The starting design is a 63-residue minibinder that rests its first and third helices against a DUF6883 domain-containing protein from Entotheonella.

Target sequence: MKLPEGEKAMIPEGKLRNYCLNESHPRGRNKARVFRRALGVTADNPQLLERLIRQSAVEGDAVVLRQDAYGIYYRVELEVEGLHQRERLRTLWIIRHDEEVPRLISAFIV

Starting design: MPEEDLTERQIEFLRDNADYAMYYLLTGESLENFSPEAKEVMRKMTKKPDSYIAYLLKILDKY

Co-folded model of the target and the binder:
């Protein structure tokens, strides 16, 4: 299936630059190294990762993982062209019951 | 509730790996090889998945 309202997906402010791509961040530095090595994206060019995440929200293969009091959780997968090989981008989303659009939880290269 | 189940060190591990822990709780799959200490945290989380998912979601909303 496709992620509901994926064209309107919301990426929380600072999640890409300050966490996913921040190689000095104590919680995200290993993830940031993976993104740099696989895709060539860094905190200096976060727009490239944002485009790929938004592409996953619109075109990726989505599955429902869970529903609870907070909302409905989705996993989305998209194959993307990396620096050296094709990479599999896996994104996690929640559509909160009091919201209408997917909100990014996190992203991974798998 | 995590404070009742986990040591301070285990809580810090969870904060440092919140997205991987969330992925594990939501999917049942691991994206990396967890250490024995990390596996113990994962075991405790799977006994109370609703409360740990809620806890992790709050951590991840602040990134």
């Amino acid at each position: 299936m496709k992620l509901p309202e994926g064209e309107k997906a919301m990426i929380p402010e600072g999640k890409l630059r300050n966490y996913c791509l921040n190689e000095s961040h104590p919680r995200g530095r290993n993830k940031a190294r993976v993104f740099r090595r696989a895709l060539g994206v860094t905190a200096d060019n976060p727009q490239l990762l944002e485009r790929l995440i938004r592409q996953s929200a619109v075109e990726g293969d989505a599955v429902v993982l869970r529903q609870d009091a907070y909302g409905i959780y989705y996993r989305v997968e998209l194959e993307v062209e990396g620096l050296h090989q094709r990479e599999r981008l896996r994104t996690l989303w929640i559509i909160r019951h009091d919201e209408e659009v997917p909100r990014l939880i996190s992203a991974f290269i798998v | 509730m995590p404070e009742e189940d986990l040591t301070e060190r285990q809580i810090e591990f969870l904060r440092d790996n919140a997205d991987y822990a969330m992925y594990y709780l939501l999917t049942g799959e691991s994206l990396e090889n967890f250490s024995p200490e990390a596996k113990e945290v994962m075991r405790k989380m799977t006994k109370k998945p609703d409360s740990y998912i809620a806890y992790l979601l709050k951590i991840l909303d602040k990134y």

Structures and binding changes alike come from computation, not from laboratory measurement.

On binder helix 1, D19 hydrogen-bonds to target Y19 and S106 and forms a salt bridge with target K31. Binder Y20, Y23 and the loop residue L31 gather around target F108, while binder L26 lies against target L65, R66 and Y73. Helix 3 sets A54 and L57 beside target Y70. The binder's acidic E29, D50 and D61 pair with target arginines.

Each trial mutates the parent sequence, meaning the best binder so far, and is compared with it.

Trial 1. What does A54→L do in helix 3?

Prediction: Binding is expected to stay about the same, so the mutation is not kept. Leucine touches target Y70 as alanine does, and its extra bulk finds no new partner.

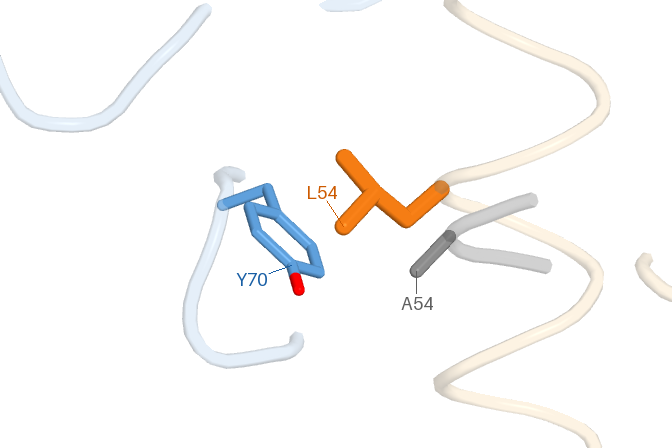
A54→L beside target Y70, with the old side chain gray, the new one orange and the target's residues blue. Throughout, dashed lines are the polar contacts of just the one model drawn; the text counts only contacts that most of the models share.

Trial 2. How does R15→W/D19→Y/Y23→L/L60→D fare?

Prediction: It is expected to hurt greatly. The variant cannot be placed reliably, so its contacts are unknown. Losing the charge of binder D19 and the hydrogen bond from binder Y23 to target R90 could contribute, but no single mutation can be blamed.

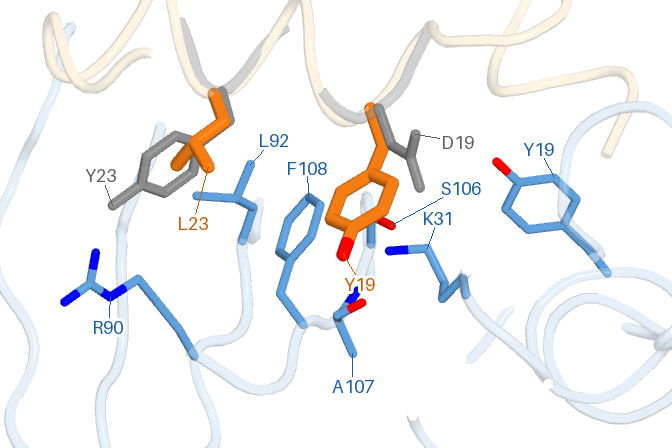
D19→Y/Y23→L, overlaid on the parent's pose, with target Y19, K31, R90 and F108.

Trial 3. What follows from Y23→E/T27→N/Y52→F/Y63→L?

Prediction: The set is predicted to impair binding. The binder shifts, and its E23 takes over the bonds that D19 made to target Y19, S106 and K31, while its N27 bonds to target R90. The new carboxylate may compete for the site that D19 occupied. Binder residue 63 also loses touch with target Y19.

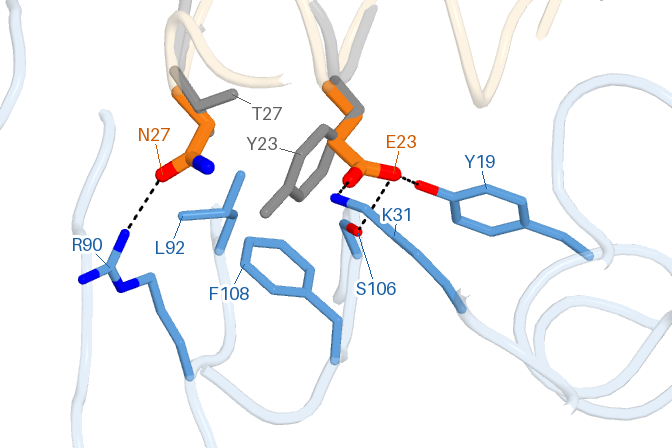
Y23→E/T27→N with target Y19, K31, R90 and S106, the parent overlaid on the variant's pose.

Trial 4. What about R9→E/R15→K/Y20→D/Y63→Q?

Prediction: These mutations are expected to hurt. Binder Y20 lay against target K31 and F108, whereas the short, charged aspartate only grazes F108. Binder E29 also loses its salt bridges. New links from binder Q63 to target Y19, and from binder E12 and K15 to target R27, apparently fail to compensate.

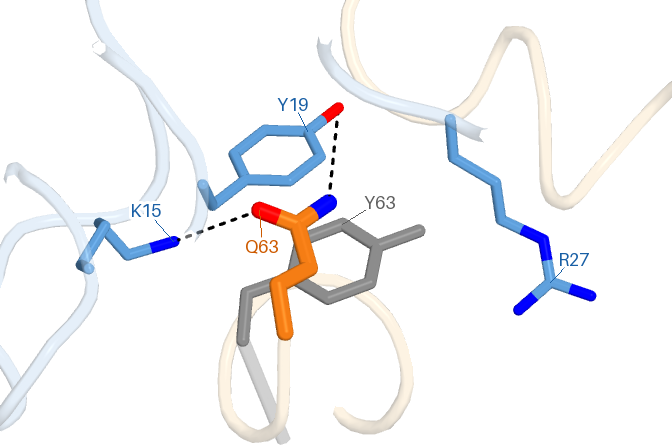
Y63→Q with target K15, Y19 and R27.

Trial 5. How does K58→R affect binding?

Prediction: Little change is expected, and the parent sequence stands. Neither basic side chain keeps hold of the target from this spot in helix 3.

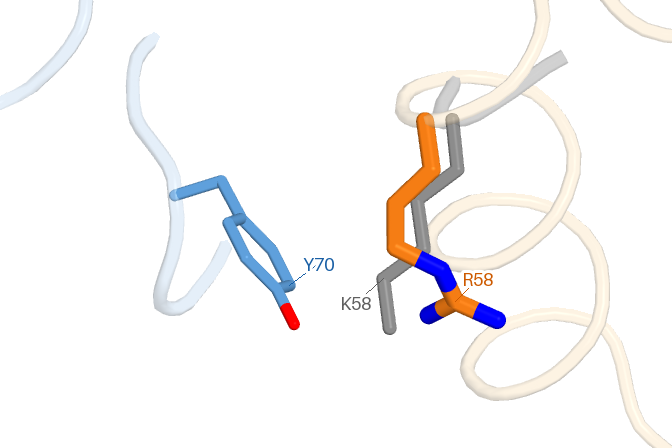
K58→R with target Y70.

Trial 6. What comes of R15→L/D19→G/T27→L/E29→D?

Prediction: The combination is predicted to impair binding severely. Glycine has no side chain to bond with target Y19, S106 and K31, and binder D29, shorter than glutamate, no longer pairs with target R75 and R90. These losses probably outweigh the added contact between binder L27 and target R75.

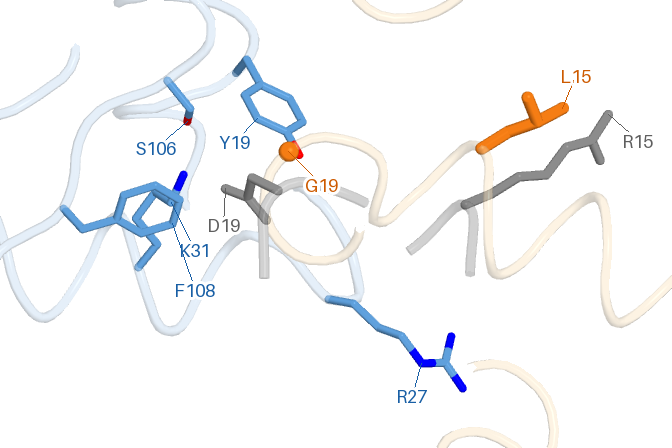
R15→L/D19→G with target Y19, R27, K31, S106 and F108.

Trial 7. What does D19→E do alone?

Prediction: It is expected to hurt. Glutamate keeps the hydrogen bonds and the salt bridge, but both it and binder Y20 come away from target F108, and binder E29 loses target R90. The site seems sensitive to length, with one extra methylene enough to disturb the neighbors.

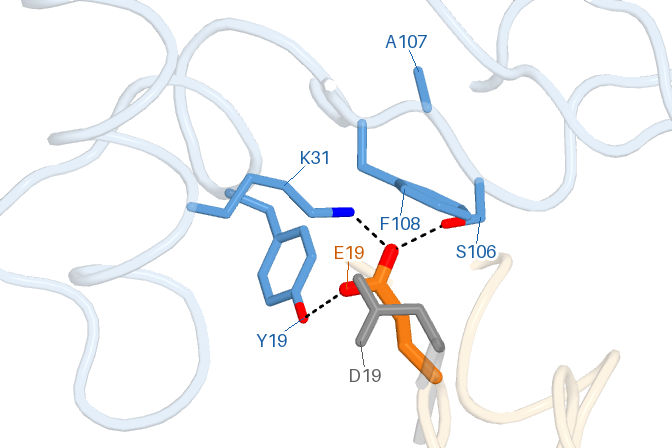
D19→E with target Y19, K31, S106 and F108.

Trial 8. How does E29→I fare in the loop after helix 1?

Prediction: It is predicted to impair binding. The salt bridges to target R75 and R90 vanish, and nonpolar isoleucine makes no lasting contact in return, which suggests that the charge pairing is useful.

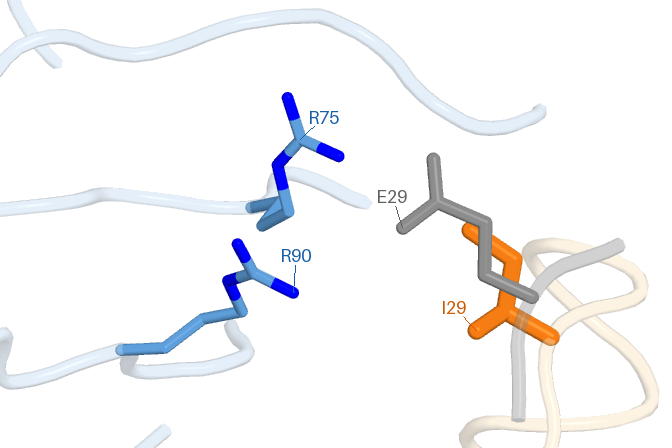
E29→I with target R75 and R90.

Trial 9. What happens with D19→L/M22→A/L57→V/Y63→K?

Prediction: This set is expected to hurt badly. No dependable arrangement of the complex emerges. Leucine cannot supply the polar bonds of binder D19, a plausible cause, though the other mutations may share responsibility.

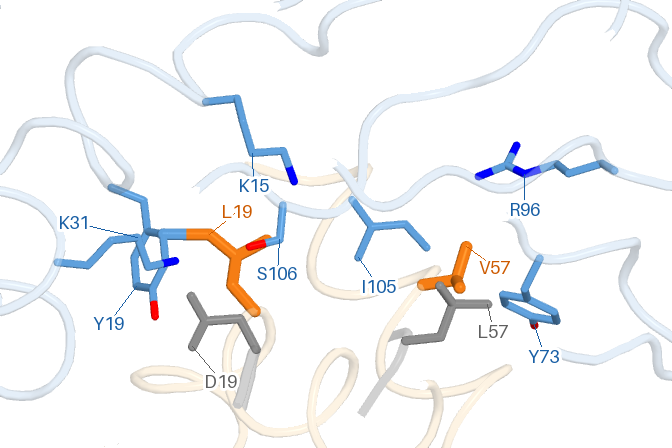
D19→L/L57→V with target Y19, K31, Y73, I105 and S106.

Trial 10. What is the effect of L31→N?

Prediction: It is predicted to impair binding. Leucine in this binder loop covers target F108 and V110, while polar asparagine settles against neither. Binder Y20 and Y23 lose F108 too, so a hydrophobic residue here may hold the whole cluster together.

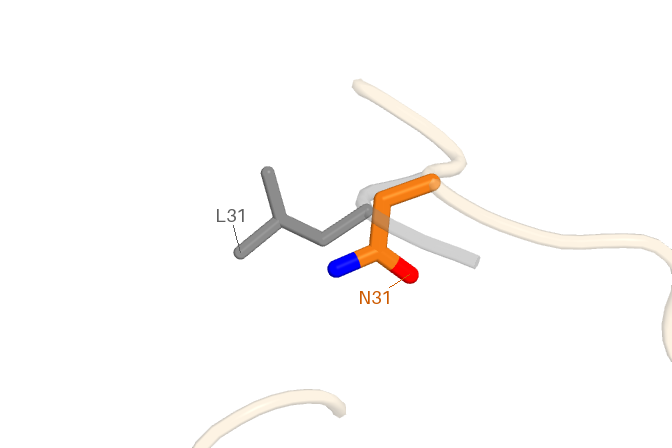
L31→N, with the parent overlaid on the variant's pose.

Trial 11. What about E29→R?

Prediction: The reversal of charge is expected to hurt. A positive side chain now sits near target R75, and the salt bridges are gone. Since neutral isoleucine is also unfavorable, loss of the acid may be explanation enough, without repulsion.

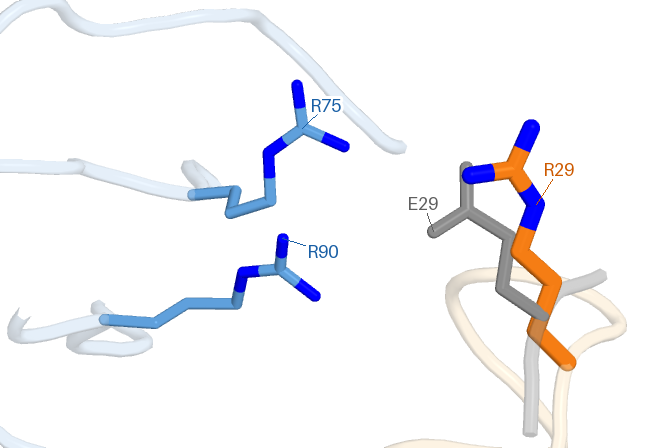
E29→R with target R75 and R90.

Trial 12. How does Y23→N/L31→I/S35→T/Y63→Q fare?

Prediction: It is predicted to improve binding, and all four mutations enter the parent sequence. Binder N23 retains tyrosine's hydrogen bond to target R90 and its contact with L92 and F108. Binder I31 preserves the hydrophobic cover on target F108 and V110. Binder Q63 still meets target Y19, and binder T35 has no regular partner. With so much unchanged, and binder E29 even losing its bridge to target R75, the contacts do not explain the gain.

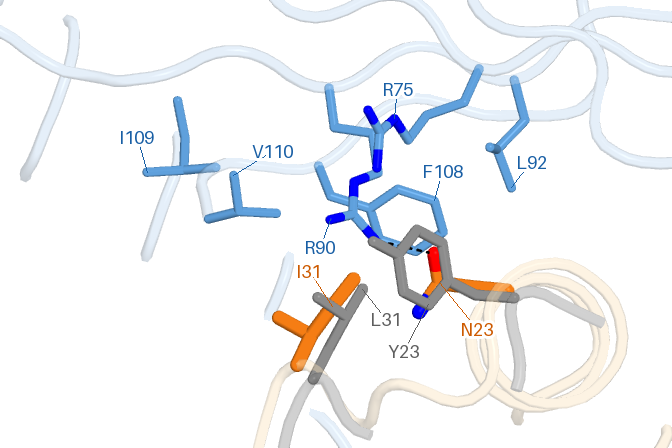
Y23→N/L31→I with target R90, L92, F108 and V110.

Trial 13. What follows from N33→F/A54→L/L57→G/L60→R?

Prediction: Together they are expected to hurt greatly. The binder's placement becomes too uncertain to read contacts. Glycine removes the side chain that met target Y70 and tends to destabilize helices, but its role is not isolated. A54→L alone made little difference in the earlier parent.

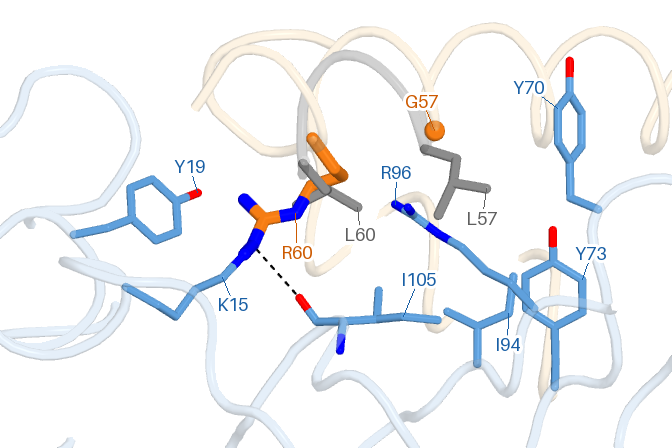
L57→G/L60→R with target K15, Y19, Y70 and Y73.

Trial 14. What does L26→I do in helix 1?

Prediction: It is predicted to impair binding. Isoleucine keeps target Y73 and picks up L92, but gives up L65 and R66. The two side chains are the same size, so branching closer to the backbone probably fits this surface less well.

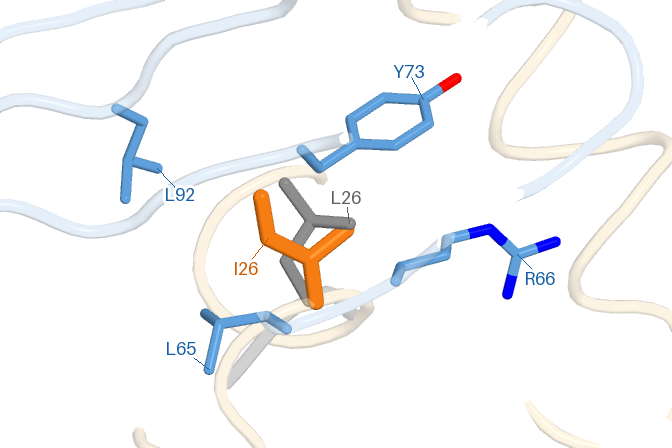
L26→I with target L65, R66, Y73 and L92.

Trial 15. What does L57→W do in helix 3?

Prediction: It is expected to help, and it joins the parent sequence. Leucine touched only target Y70. Tryptophan also reaches target Y73, I94 and I105, and hydrogen-bonds to Y73. Its broad ring, bearing an NH donor, appears to fill an aromatic and hydrophobic patch that leucine left open. Meanwhile binder I53 trades target Y73 for Y70, and binder L60 loses a backbone hydrogen bond with target K15.

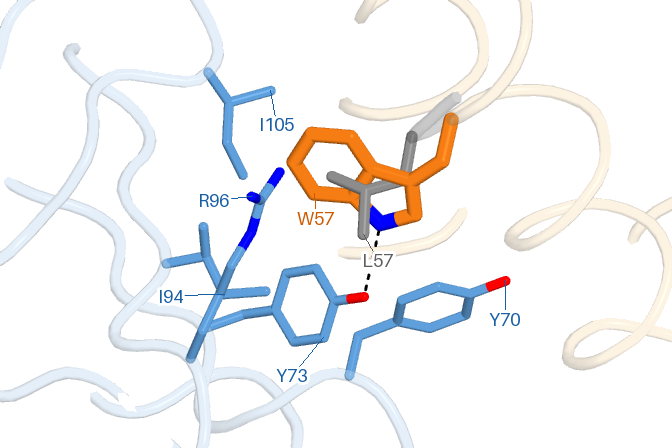
L57→W with target Y70, Y73, I94 and I105.

Trial 16. How does Y55→M affect binding?

Prediction: It is expected to make little difference and is not adopted. Although binder A54 slips away from target Y70, neither tyrosine nor methionine engages the target from this helix 3 position.

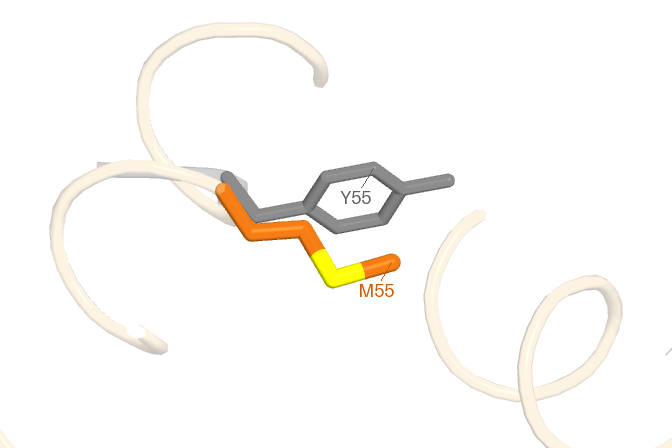
Y55→M on the binder.

Trial 17. What comes of I31→F/A54→M/D61→Q/Q63→L?

Prediction: The set is predicted to impair binding sharply. Binder F31 and M54 keep the old partners, but neutral Q61 loses the salt bridge to target R96, and binder L63 leaves target Y19, merely brushing R27. The losses at the binder's C-terminal end may be responsible, although the added bulk at 31 and 54 cannot be ruled out.

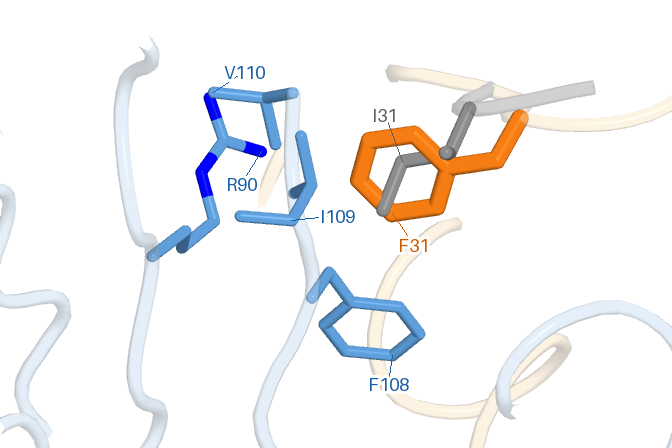
I31→F with target R90, F108 and V110.

Trial 18. What is the effect of L26→M?

Prediction: Binding is expected to be about unchanged, so leucine stays. Flexible methionine maintains contact with target L65, R66 and Y73, supporting the idea that isoleucine's shape was the difficulty.

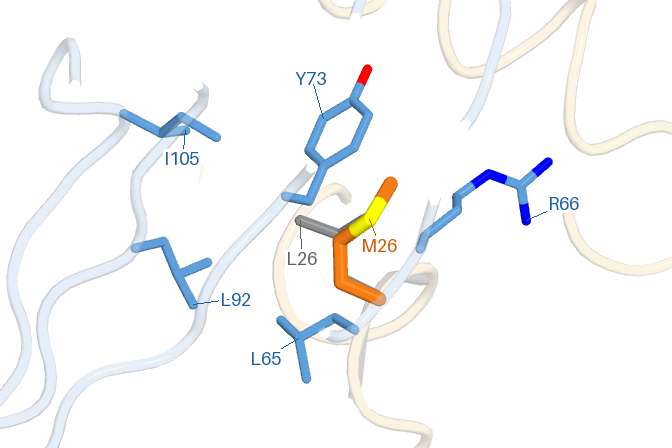
L26→M with target L65, R66 and Y73.

Trial 19. What happens with D19→E/N23→Y/L26→F/P49→K?

Prediction: These mutations are expected to hurt severely, and the parent sequence is retained. There is no trustworthy pose to interpret. D19→E was unfavorable alone, and a rigid ring at binder position 26 might add crowding, but their shares are unknown.

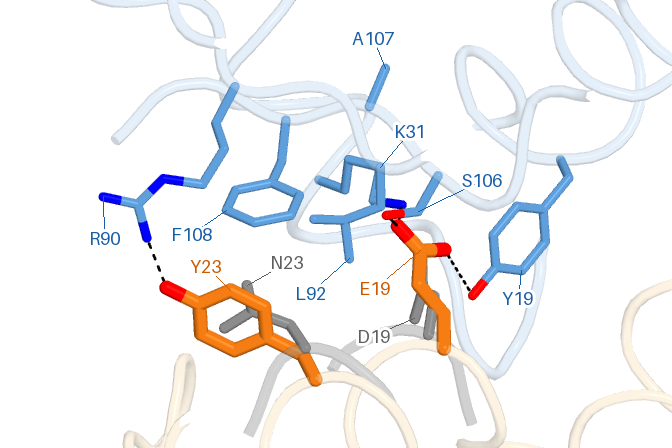
D19→E/N23→Y with target Y19, K31, R90 and F108.

The best design overall comes from trial 15 and carries Y23→N/L31→I/S35→T/L57→W/Y63→Q. It is predicted to bind far better than the starting design, with a confidently modelled interface.

Final design: MPEEDLTERQIEFLRDNADYAMNYLLTGESIENFTPEAKEVMRKMTKKPDSYIAYLWKILDKQ

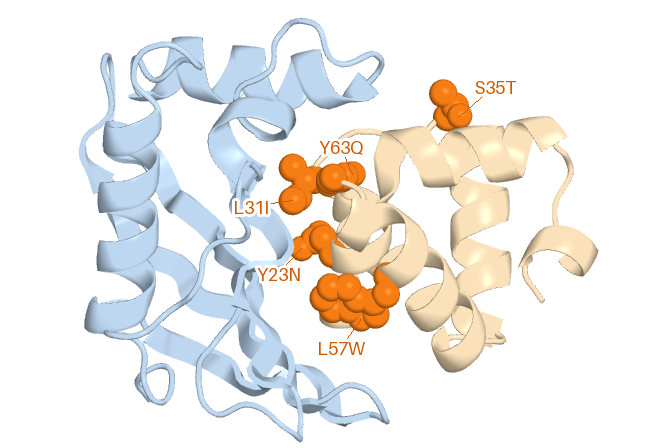
The final complex, with the target pale blue, the binder pale orange and the side chains that differ from the start as orange spheres.

Against this target, the predictions favor a binder that covers two hydrophobic areas. Near target Y70, Y73, I94 and I105, they favor tryptophan at binder position 57, the only gain traced to a single mutation, with leucine or methionine at binder 26 reaching target L65, R66 and Y73. Around target F108 and V110, they favor leucine or isoleucine at binder 31, alongside binder Y20. Binder position 23 accommodates asparagine or tyrosine, both of which hydrogen-bond to target R90.

The predictions also favor well-placed acids on the binder: aspartate at 19 for target Y19, S106 and K31, and glutamate at 29 for target R90. The best design keeps D50 and D61 opposite target R66 and R96, though neither is tested alone. The single substitutions tried at binder 54, 55 and 58 offer little. The changes to avoid, as modelled, are lengthening or removing the aspartate at 19, dropping the acid at 29, putting isoleucine at 26, and placing a polar residue such as asparagine at 31.